Tuning a minibinder against a DinB family protein

The binder covers a mixed surface on a DinB family protein from Sporosarcina. Helices supply histidines and aromatic side chains, and neighboring strands and loops add both hydrophobic and polar groups.

Target sequence: MGEHIISGLQQYVQWVESLRALPEKDASMPYADGKWSPKEILMHMAEWDRFTLEERLPYMKDSSKVGEVLTDIPFNAFNAEAARKAKELTFDEIRIYAVDMRSRLLSDLAQLEEEQWDAPIRIGEFTITTRQYFADFIEHDKHHKMQIDSLQVI

The starting design is a helical minibinder of 87 residues: SSSPKLREILDLLRRLANDPNATDADVHEAMRILTGHVLTGASEDDITQEEYEEVMRAYREGRARGESPQDIARKLADILQAIIEAN

Here is the predicted structure of the unmutated complex.
Amino acid sequence: MGEHIISGLQQYVQWVESLRALPEKDASMPYADGKWSPKEILMHMAEWDRFTLEERLPYMKDSSKVGEVLTDIPFNAFNAEAARKAKELTFDEIRIYAVDMRSRLLSDLAQLEEEQWDAPIRIGEFTITTRQYFADFIEHDKHHKMQIDSLQVI
Amino acid sequence: SSSPKLREILDLLRRLANDPNATDADVHEAMRILTGHVLTGASEDDITQEEYEEVMRAYREGRARGESPQDIARKLADILQAIIEAN
């Protein structure tokens, strides 16, 4: 059901808000050698939420677009730009932005009918559902949460 | 490695490479999972766009040549292992 996916995506908001306890200095350091900082990670997640909200979700909401190919993007360059943008903002600004993007996404997803959750959409040469698309986001959230949370354990 | 999803896909491909009942649809599903991973925001660039395209090219070429699902899965697993080790 769509409720399970929405619930999983909502857990992100509470987690991001809890990151107010992470000082700017620590948020600016790579979580491990050669890796992204918490600022870069969170901006990366927020930018994928924004891209999904603006460029892909309209296709998922519109029954006349069933079966159409989702907007593609060169993901290495997209991720590099998100990391670059992160360096121009404070961690507080990034946290507020990330919550805003996820909250707008959740508001739109709450409007989907059950049929829309399982309607086919295309990504690259493959067919998936809106449900599967956001299940992948939940796995992505969990992955990055583990990385950032490793810095807060003492 | 730092990418649990890529290792999951690698393990799947290796299982298919050794499964006499593996089908073209099984390998297709493994590639769908990989594509979903990279096109929904692949974490920390655990695979580059060039590396992803190499995997997909090998998949398409193996299908075009009529290679068995087991042989395709084996080749894809070898490529993915090299990608994971390079990270």

Every structure and effect here comes from comparing computer predictions of the interface, and none is measured. Each candidate is made from the best design so far, called the parent, and judged against it. All edits are in the binder.

1. Histidine 28 to arginine, in helix 2, is predicted to be binding-neutral. Both side chains rest against the target's Phe126, and the added length and charge find no new partner. The starting design remains the parent.

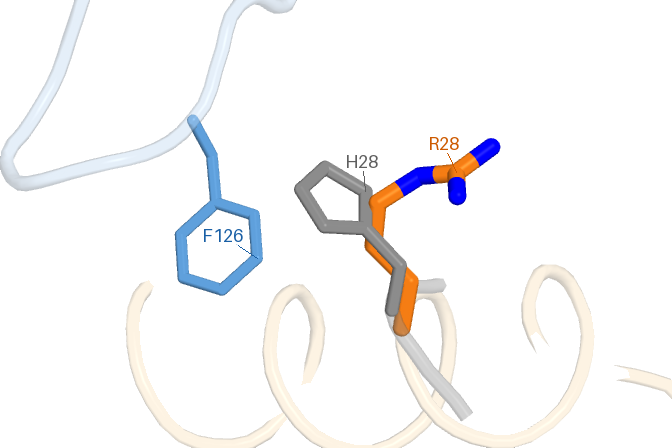
Histidine 28 to arginine beside target Phe126, with the old side chain gray, the new one orange and target residues blue. Throughout, dashed lines are the polar contacts of just the one model drawn; the description keeps to bonds found in a majority of the models.

2. Taken together, leucine 39 to phenylalanine, glycine 41 to aspartate and glutamate 44 to lysine appear in the model to disfavor binding strongly. No reliable pose emerges. In the parent, Leu39 of helix 2 touches target Ile123, while in the following loop Gly41 makes backbone hydrogen bonds to target His44 and His140, and Glu44 leans on target Trp36. Added bulk or altered charge could disturb this stretch, but no single edit can be blamed.

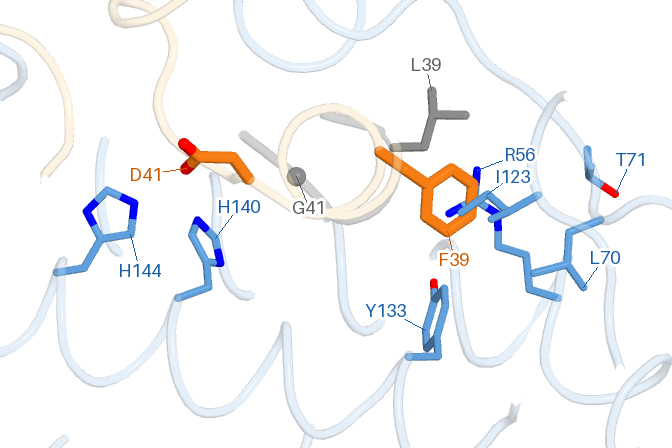
Leucine 39 to phenylalanine and glycine 41 to aspartate, overlaid on the parent's pose near target Arg56, Ile123 and His140.

3. The binder bearing histidine 28 to arginine, glycine 36 to leucine and glutamate 44 to glutamine is predicted to stick to the target better than the parent. In helix 2, Gly36 only grazes target Asp136, whereas leucine reaches Ile128, Gln132, Tyr133 and Asp136, plausibly filling empty space. Binder Arg28 now forms a salt bridge and a hydrogen bond with target Glu125. Binder Gln44 hydrogen-bonds to target Asn76, and binder Arg32 to target Gln132. The edits share the credit, and all carry forward.

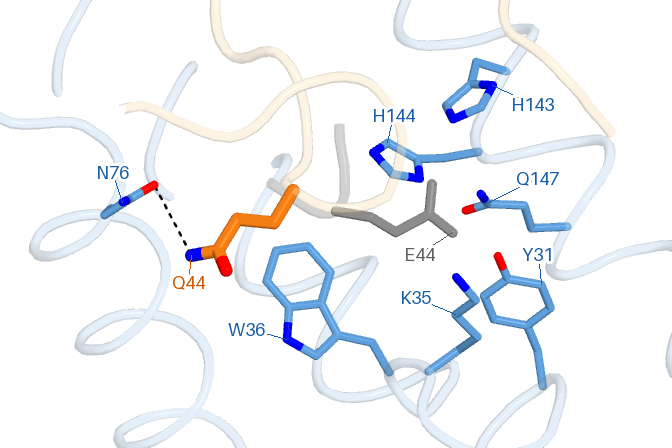
Glutamate 44 to glutamine among target Trp36, Asn76 and His143.

4. With leucine 39 to glutamate, glutamine 44 to leucine and glutamate 50 to proline, the variant's modelled binding falls far below the parent's. The model cannot settle on a pose. Possible causes include a charge beside hydrophobic target Ile123, the loss of a side chain able to hydrogen-bond to target Asn76, and a proline straining the binder's helix 3.

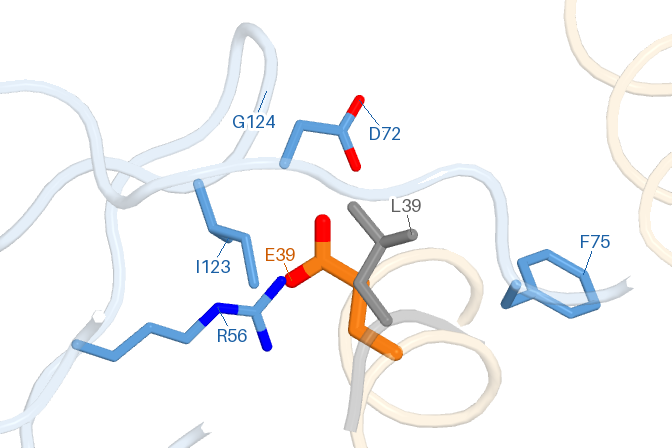
Leucine 39 to glutamate, overlaid on the parent's pose near target Arg56, Phe75 and Ile123.

5. With serine 43 to aspartate in place, the binder appears to match the parent in predicted binding. This loop position keeps its contact with target Trp36 and also touches His144, but the carboxylate makes no hydrogen bond to the target. The edit is set aside.

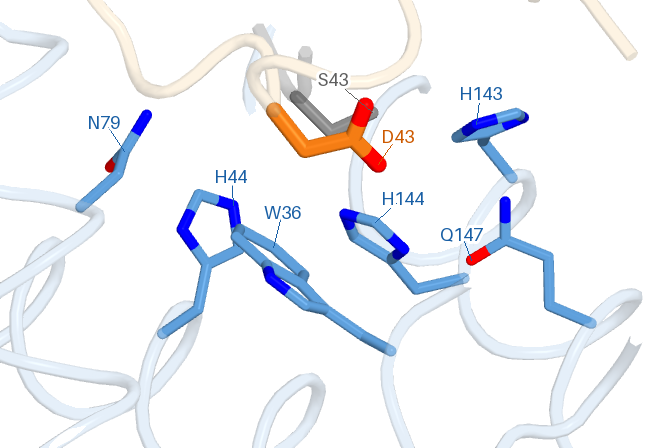
Serine 43 to aspartate near target Trp36, His143 and His144.

6. For leucine 39 to serine with glycine 41 to phenylalanine, the computed binding outlook is negative. Ser39 preserves leucine's contact with target Ile123 and its backbone hydrogen bond to target Arg56. Phe41 lies against target His140 and His143, but the backbone bond to target His44 disappears. The ring may hinder the loop's close approach, although the serine could also contribute.

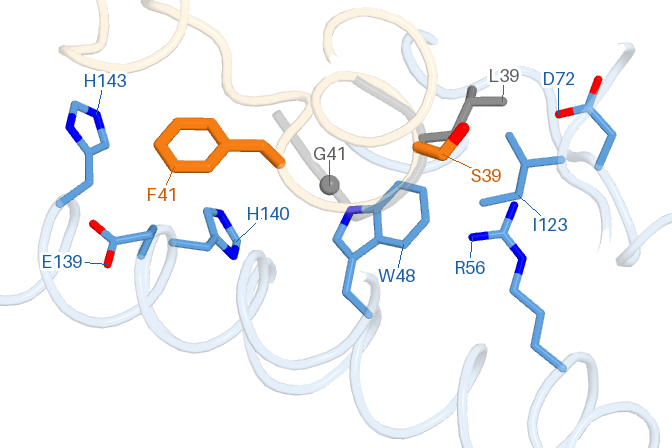
Leucine 39 to serine and glycine 41 to phenylalanine, with target Arg56, Ile123, His140 and His143.

7. Arginine 28 to histidine, leucine 39 to alanine and glutamine 49 to glutamate are together predicted to be binding-neutral. His28 gives up the bonds to target Glu125, while Ala39 keeps leucine's contacts. In helix 3, Glu49 reproduces glutamine's packing on target Pro74, Phe75 and Asn76. The hydrogen bonds at both 39 and 49 involve backbone atoms, which may explain the tolerance. The parent stays.

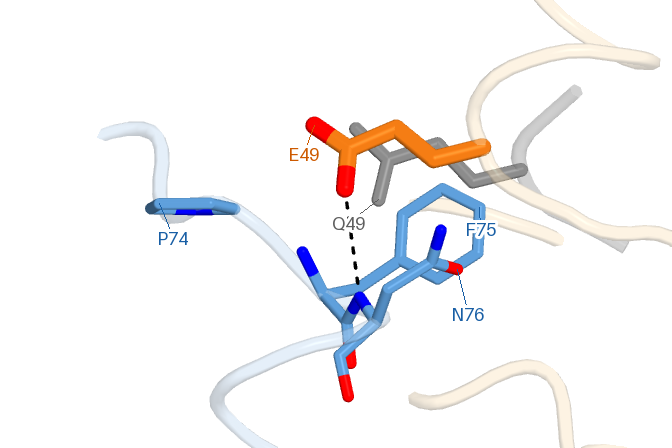
Glutamine 49 to glutamate beside target Pro74, Phe75 and Asn76.

8. As a pair, arginine 32 to glutamine and leucine 36 to phenylalanine appear to disfavor modelled binding sharply. The complex has no dependable pose. In the parent, Arg32 of helix 2 lies across target Phe126 and Ile128 and bonds to Gln132. Glutamine may be too short for that job, or a rigid ring too large for leucine's space.

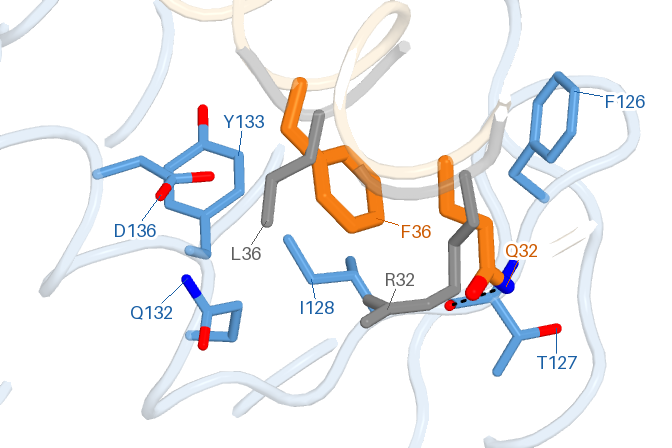
Arginine 32 to glutamine and leucine 36 to phenylalanine near target Phe126, Ile128, Gln132 and Tyr133.

9. The binder bearing glutamine 44 to glutamate is expected to hold the target about as well as the parent. Glutamate trades the hydrogen bond to target Asn76 for bonds to His143 and Gln147, and touches Trp36 and His144. Elsewhere, binder Arg28 loses its salt bridge. The exchanges seem to balance, and glutamine stays.

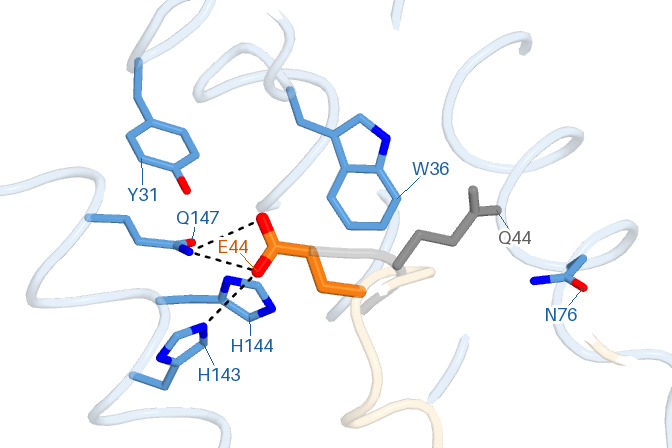
Glutamine 44 to glutamate among target Trp36, Asn76, His143 and Gln147.

10. The leucine 36 to glycine variant underperforms the parent in predicted binding. Packing on target Ile128, Gln132 and Tyr133 vanishes, along with binder Arg28's salt bridge and binder Arg32's hydrogen bond. This reversal isolates leucine's value: it probably fills a gap and steadies the contacts of helix 2. Glycine is also a poor helix former.

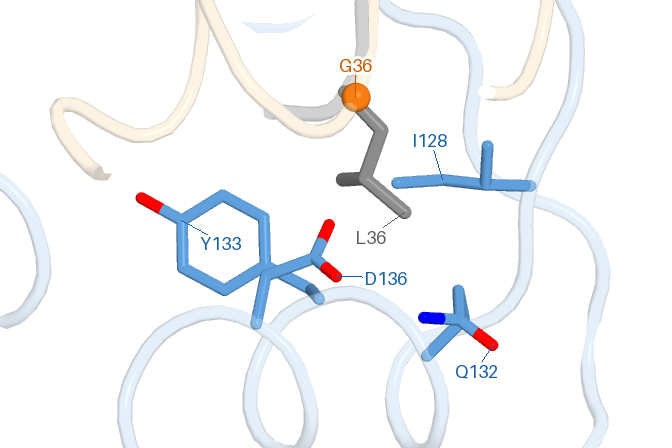
Leucine 36 to glycine, facing target Ile128, Gln132, Tyr133 and Asp136.

11. With leucine 36 to histidine and methionine 56 to phenylalanine in place, the binder is predicted to fall far short of the parent. Its placement becomes uncertain. Histidine brings a polar ring to leucine's site, and phenylalanine replaces a flexible helix 3 side chain that rests on target Phe126. Either ring might fit badly.

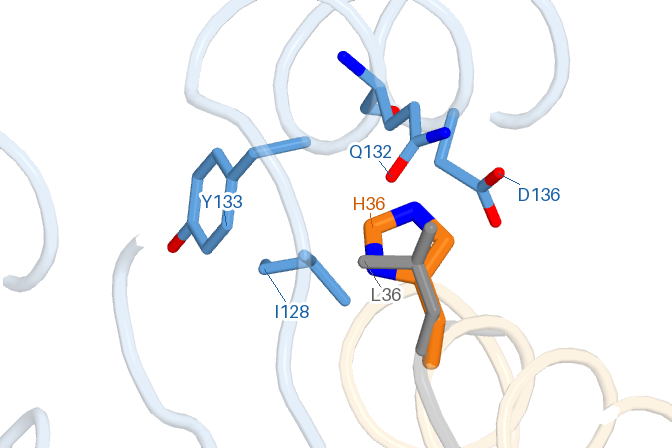
Leucine 36 to histidine, overlaid on the parent's pose near target Ile128, Gln132, Tyr133 and Asp136.

12. For arginine 32 to glutamate, leucine 36 to lysine and leucine 39 to proline, the computed binding outlook is strongly negative. No convincing pose is found. Helix 2 takes a charge reversal, a charge near target Ile128 and Tyr133, and a proline that could distort the backbone bonded to target Arg56. Their effects cannot be separated.

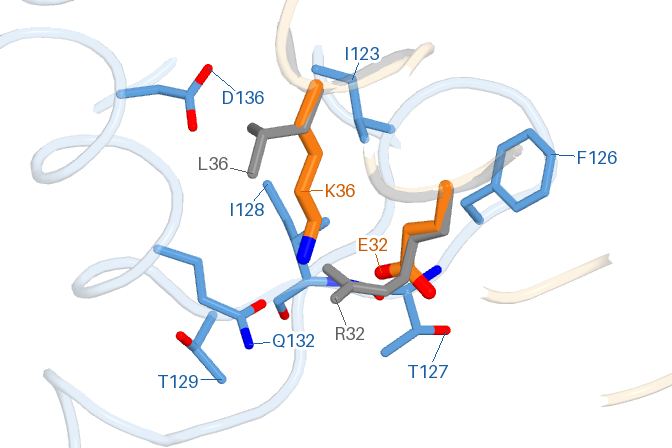
Arginine 32 to glutamate and leucine 36 to lysine, overlaid on the parent's pose near target Phe126, Ile128 and Asp136.

13. Leucine 36 to isoleucine, aspartate 45 to valine and glutamate 50 to histidine add up to a predicted loss for binding. Isoleucine, which branches nearer the backbone, reaches target Ile128 and Asp136 but misses Gln132 and Tyr133. In the loop, Val45 touches target His144 but cannot make aspartate's hydrogen bonds to target Tyr31 and Gln147. Binder position 50, already peripheral, has no lasting contact. Poorer shape and lost polar bonds may both matter.

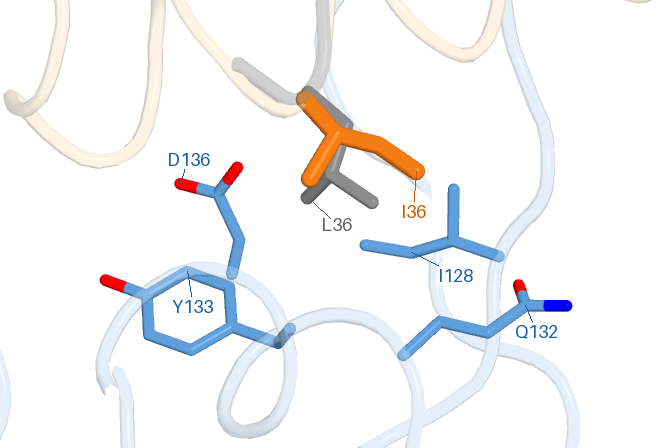
Leucine 36 to isoleucine beside target Ile128, Gln132, Tyr133 and Asp136.

14. Taken together, leucine 39 to alanine and serine 43 to aspartate appear to favor binding in the model. Ala39 retains the contacts with target Arg56 and Ile123. Asp43 now hydrogen-bonds to target His143 and Gln147, as binder Asp45 loses its own bond to Gln147. Binder His37 and Thr40 gain bonds to target His140. Aspartate alone was neutral in candidate 5, so the smaller alanine may let the loop settle where the carboxylate finds partners. Both edits join the parent.

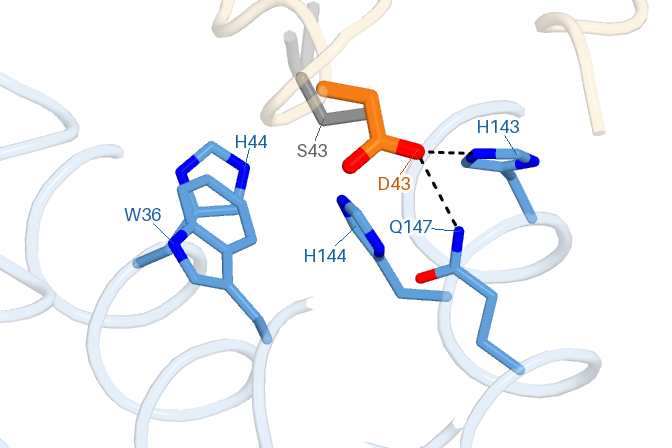
Serine 43 to aspartate with target His143, His144 and Gln147.

15. The binder bearing methionine 56 to leucine is predicted to stick about as well as the parent. Both hydrophobic side chains lie against target Phe126, so leucine seems an adequate substitute. Methionine stays.

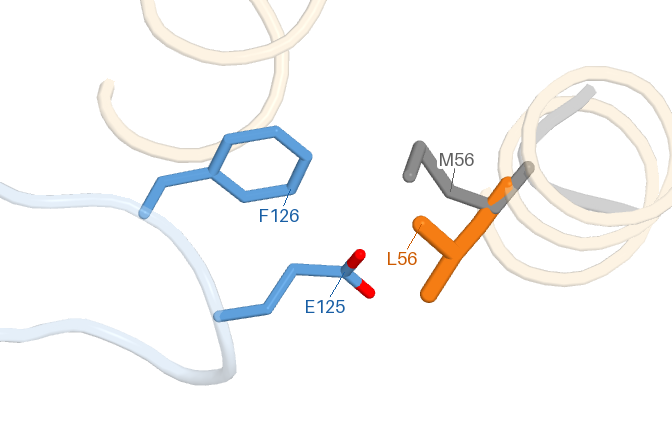
Methionine 56 to leucine beside target Glu125 and Phe126.

16. The alanine 58 to isoleucine variant outperforms the parent in computed binding. Neither residue at this helix 3 position keeps contact with the target, so direct contacts do not explain the gain. The binder's loop does rearrange: the backbone of Gly41 bonds to target Asn79 and that of Ala42 to target His44 and His140, while the His37 and Thr40 bonds to His140 lapse. Altered packing within the binder is one possible cause. The edit carries forward.

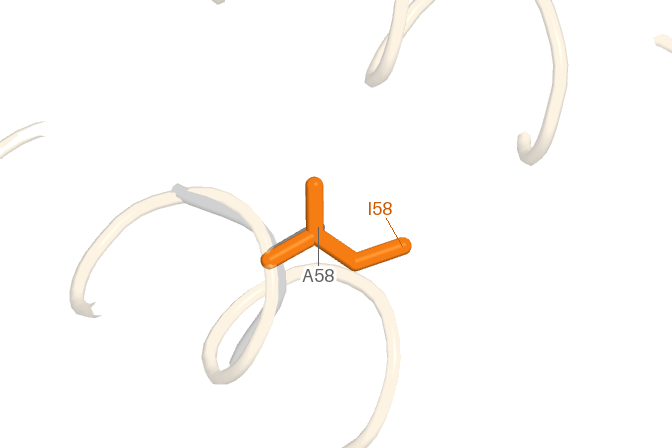
Alanine 58 to isoleucine, with no target residue close enough to draw.

17. With lysine 5 to alanine and aspartate 43 to serine in place, the binder appears to underperform the parent in predicted binding. Helix 1 loses its salt bridge to target Glu139, and the loop loses aspartate's hydrogen bonds to target His143 and Gln147. Neither shorter side chain stays in touch with the target, so either loss could be responsible.

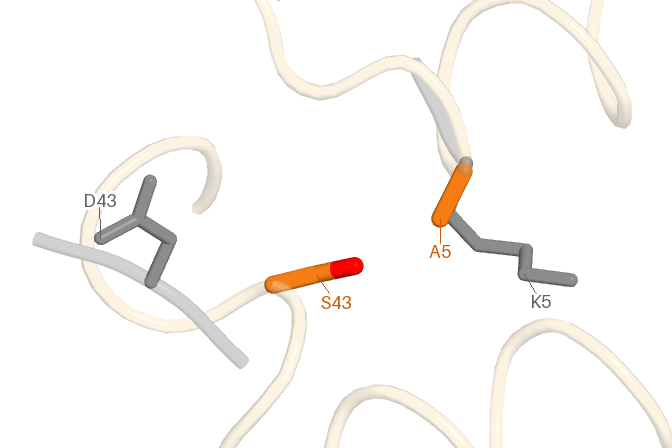
Lysine 5 to alanine and aspartate 43 to serine, with the old binder overlaid on the new pose and no target residue near enough to draw.

The best design overall is candidate 16, which has a confidently modelled interface and is predicted to bind far better than the start. It carries Arg28, Leu36, Ala39, Asp43, Gln44 and Ile58.

Final sequence: SSSPKLREILDLLRRLANDPNATDADVREAMRILTLHVATGADQDDITQEEYEEVMRIYREGRARGESPQDIARKLADILQAIIEAN

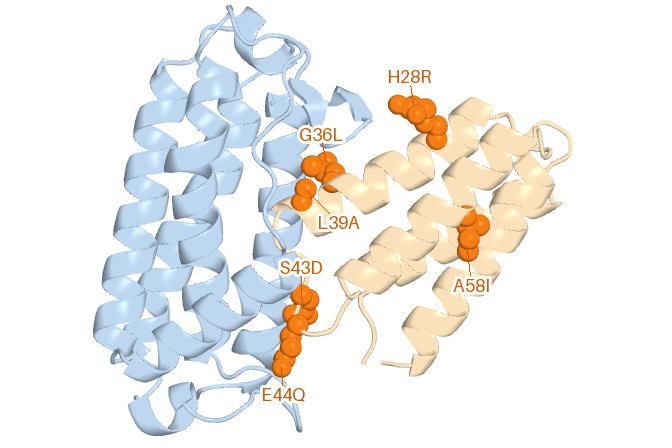
The final complex, with the target pale blue, the binder pale orange and side chains that differ from the start as orange spheres.

The predictions favor a binder that covers two exposed aromatic residues of the target. Binder Arg28, Met31, Arg32, Thr35 and Met56 gather around target Phe126, and binder Val38, Ile47, Gln49 and Tyr52 around target Phe75. Binder position 36, facing target Tyr133 and Asp136, has the best-supported preference, for leucine. Position 56 accepts methionine or leucine, and isoleucine at 58 helps, apparently indirectly.

Along the target's histidines, the models favor a closely fitting polar loop, with glycine at binder position 41, aspartate at 43 paired with alanine at 39, and glutamine or glutamate at 44. Binder Lys5, Arg28 and Arg60 supply positive charge to target Glu139 and Glu125, although the Arg28 salt bridge seems dispensable.

The predictions argue against glycine at binder position 36. They also caution against rings or charges at 36 and 39, larger residues at 41, replacing Arg32, and prolines in the helices, though each of these fared poorly only alongside other edits.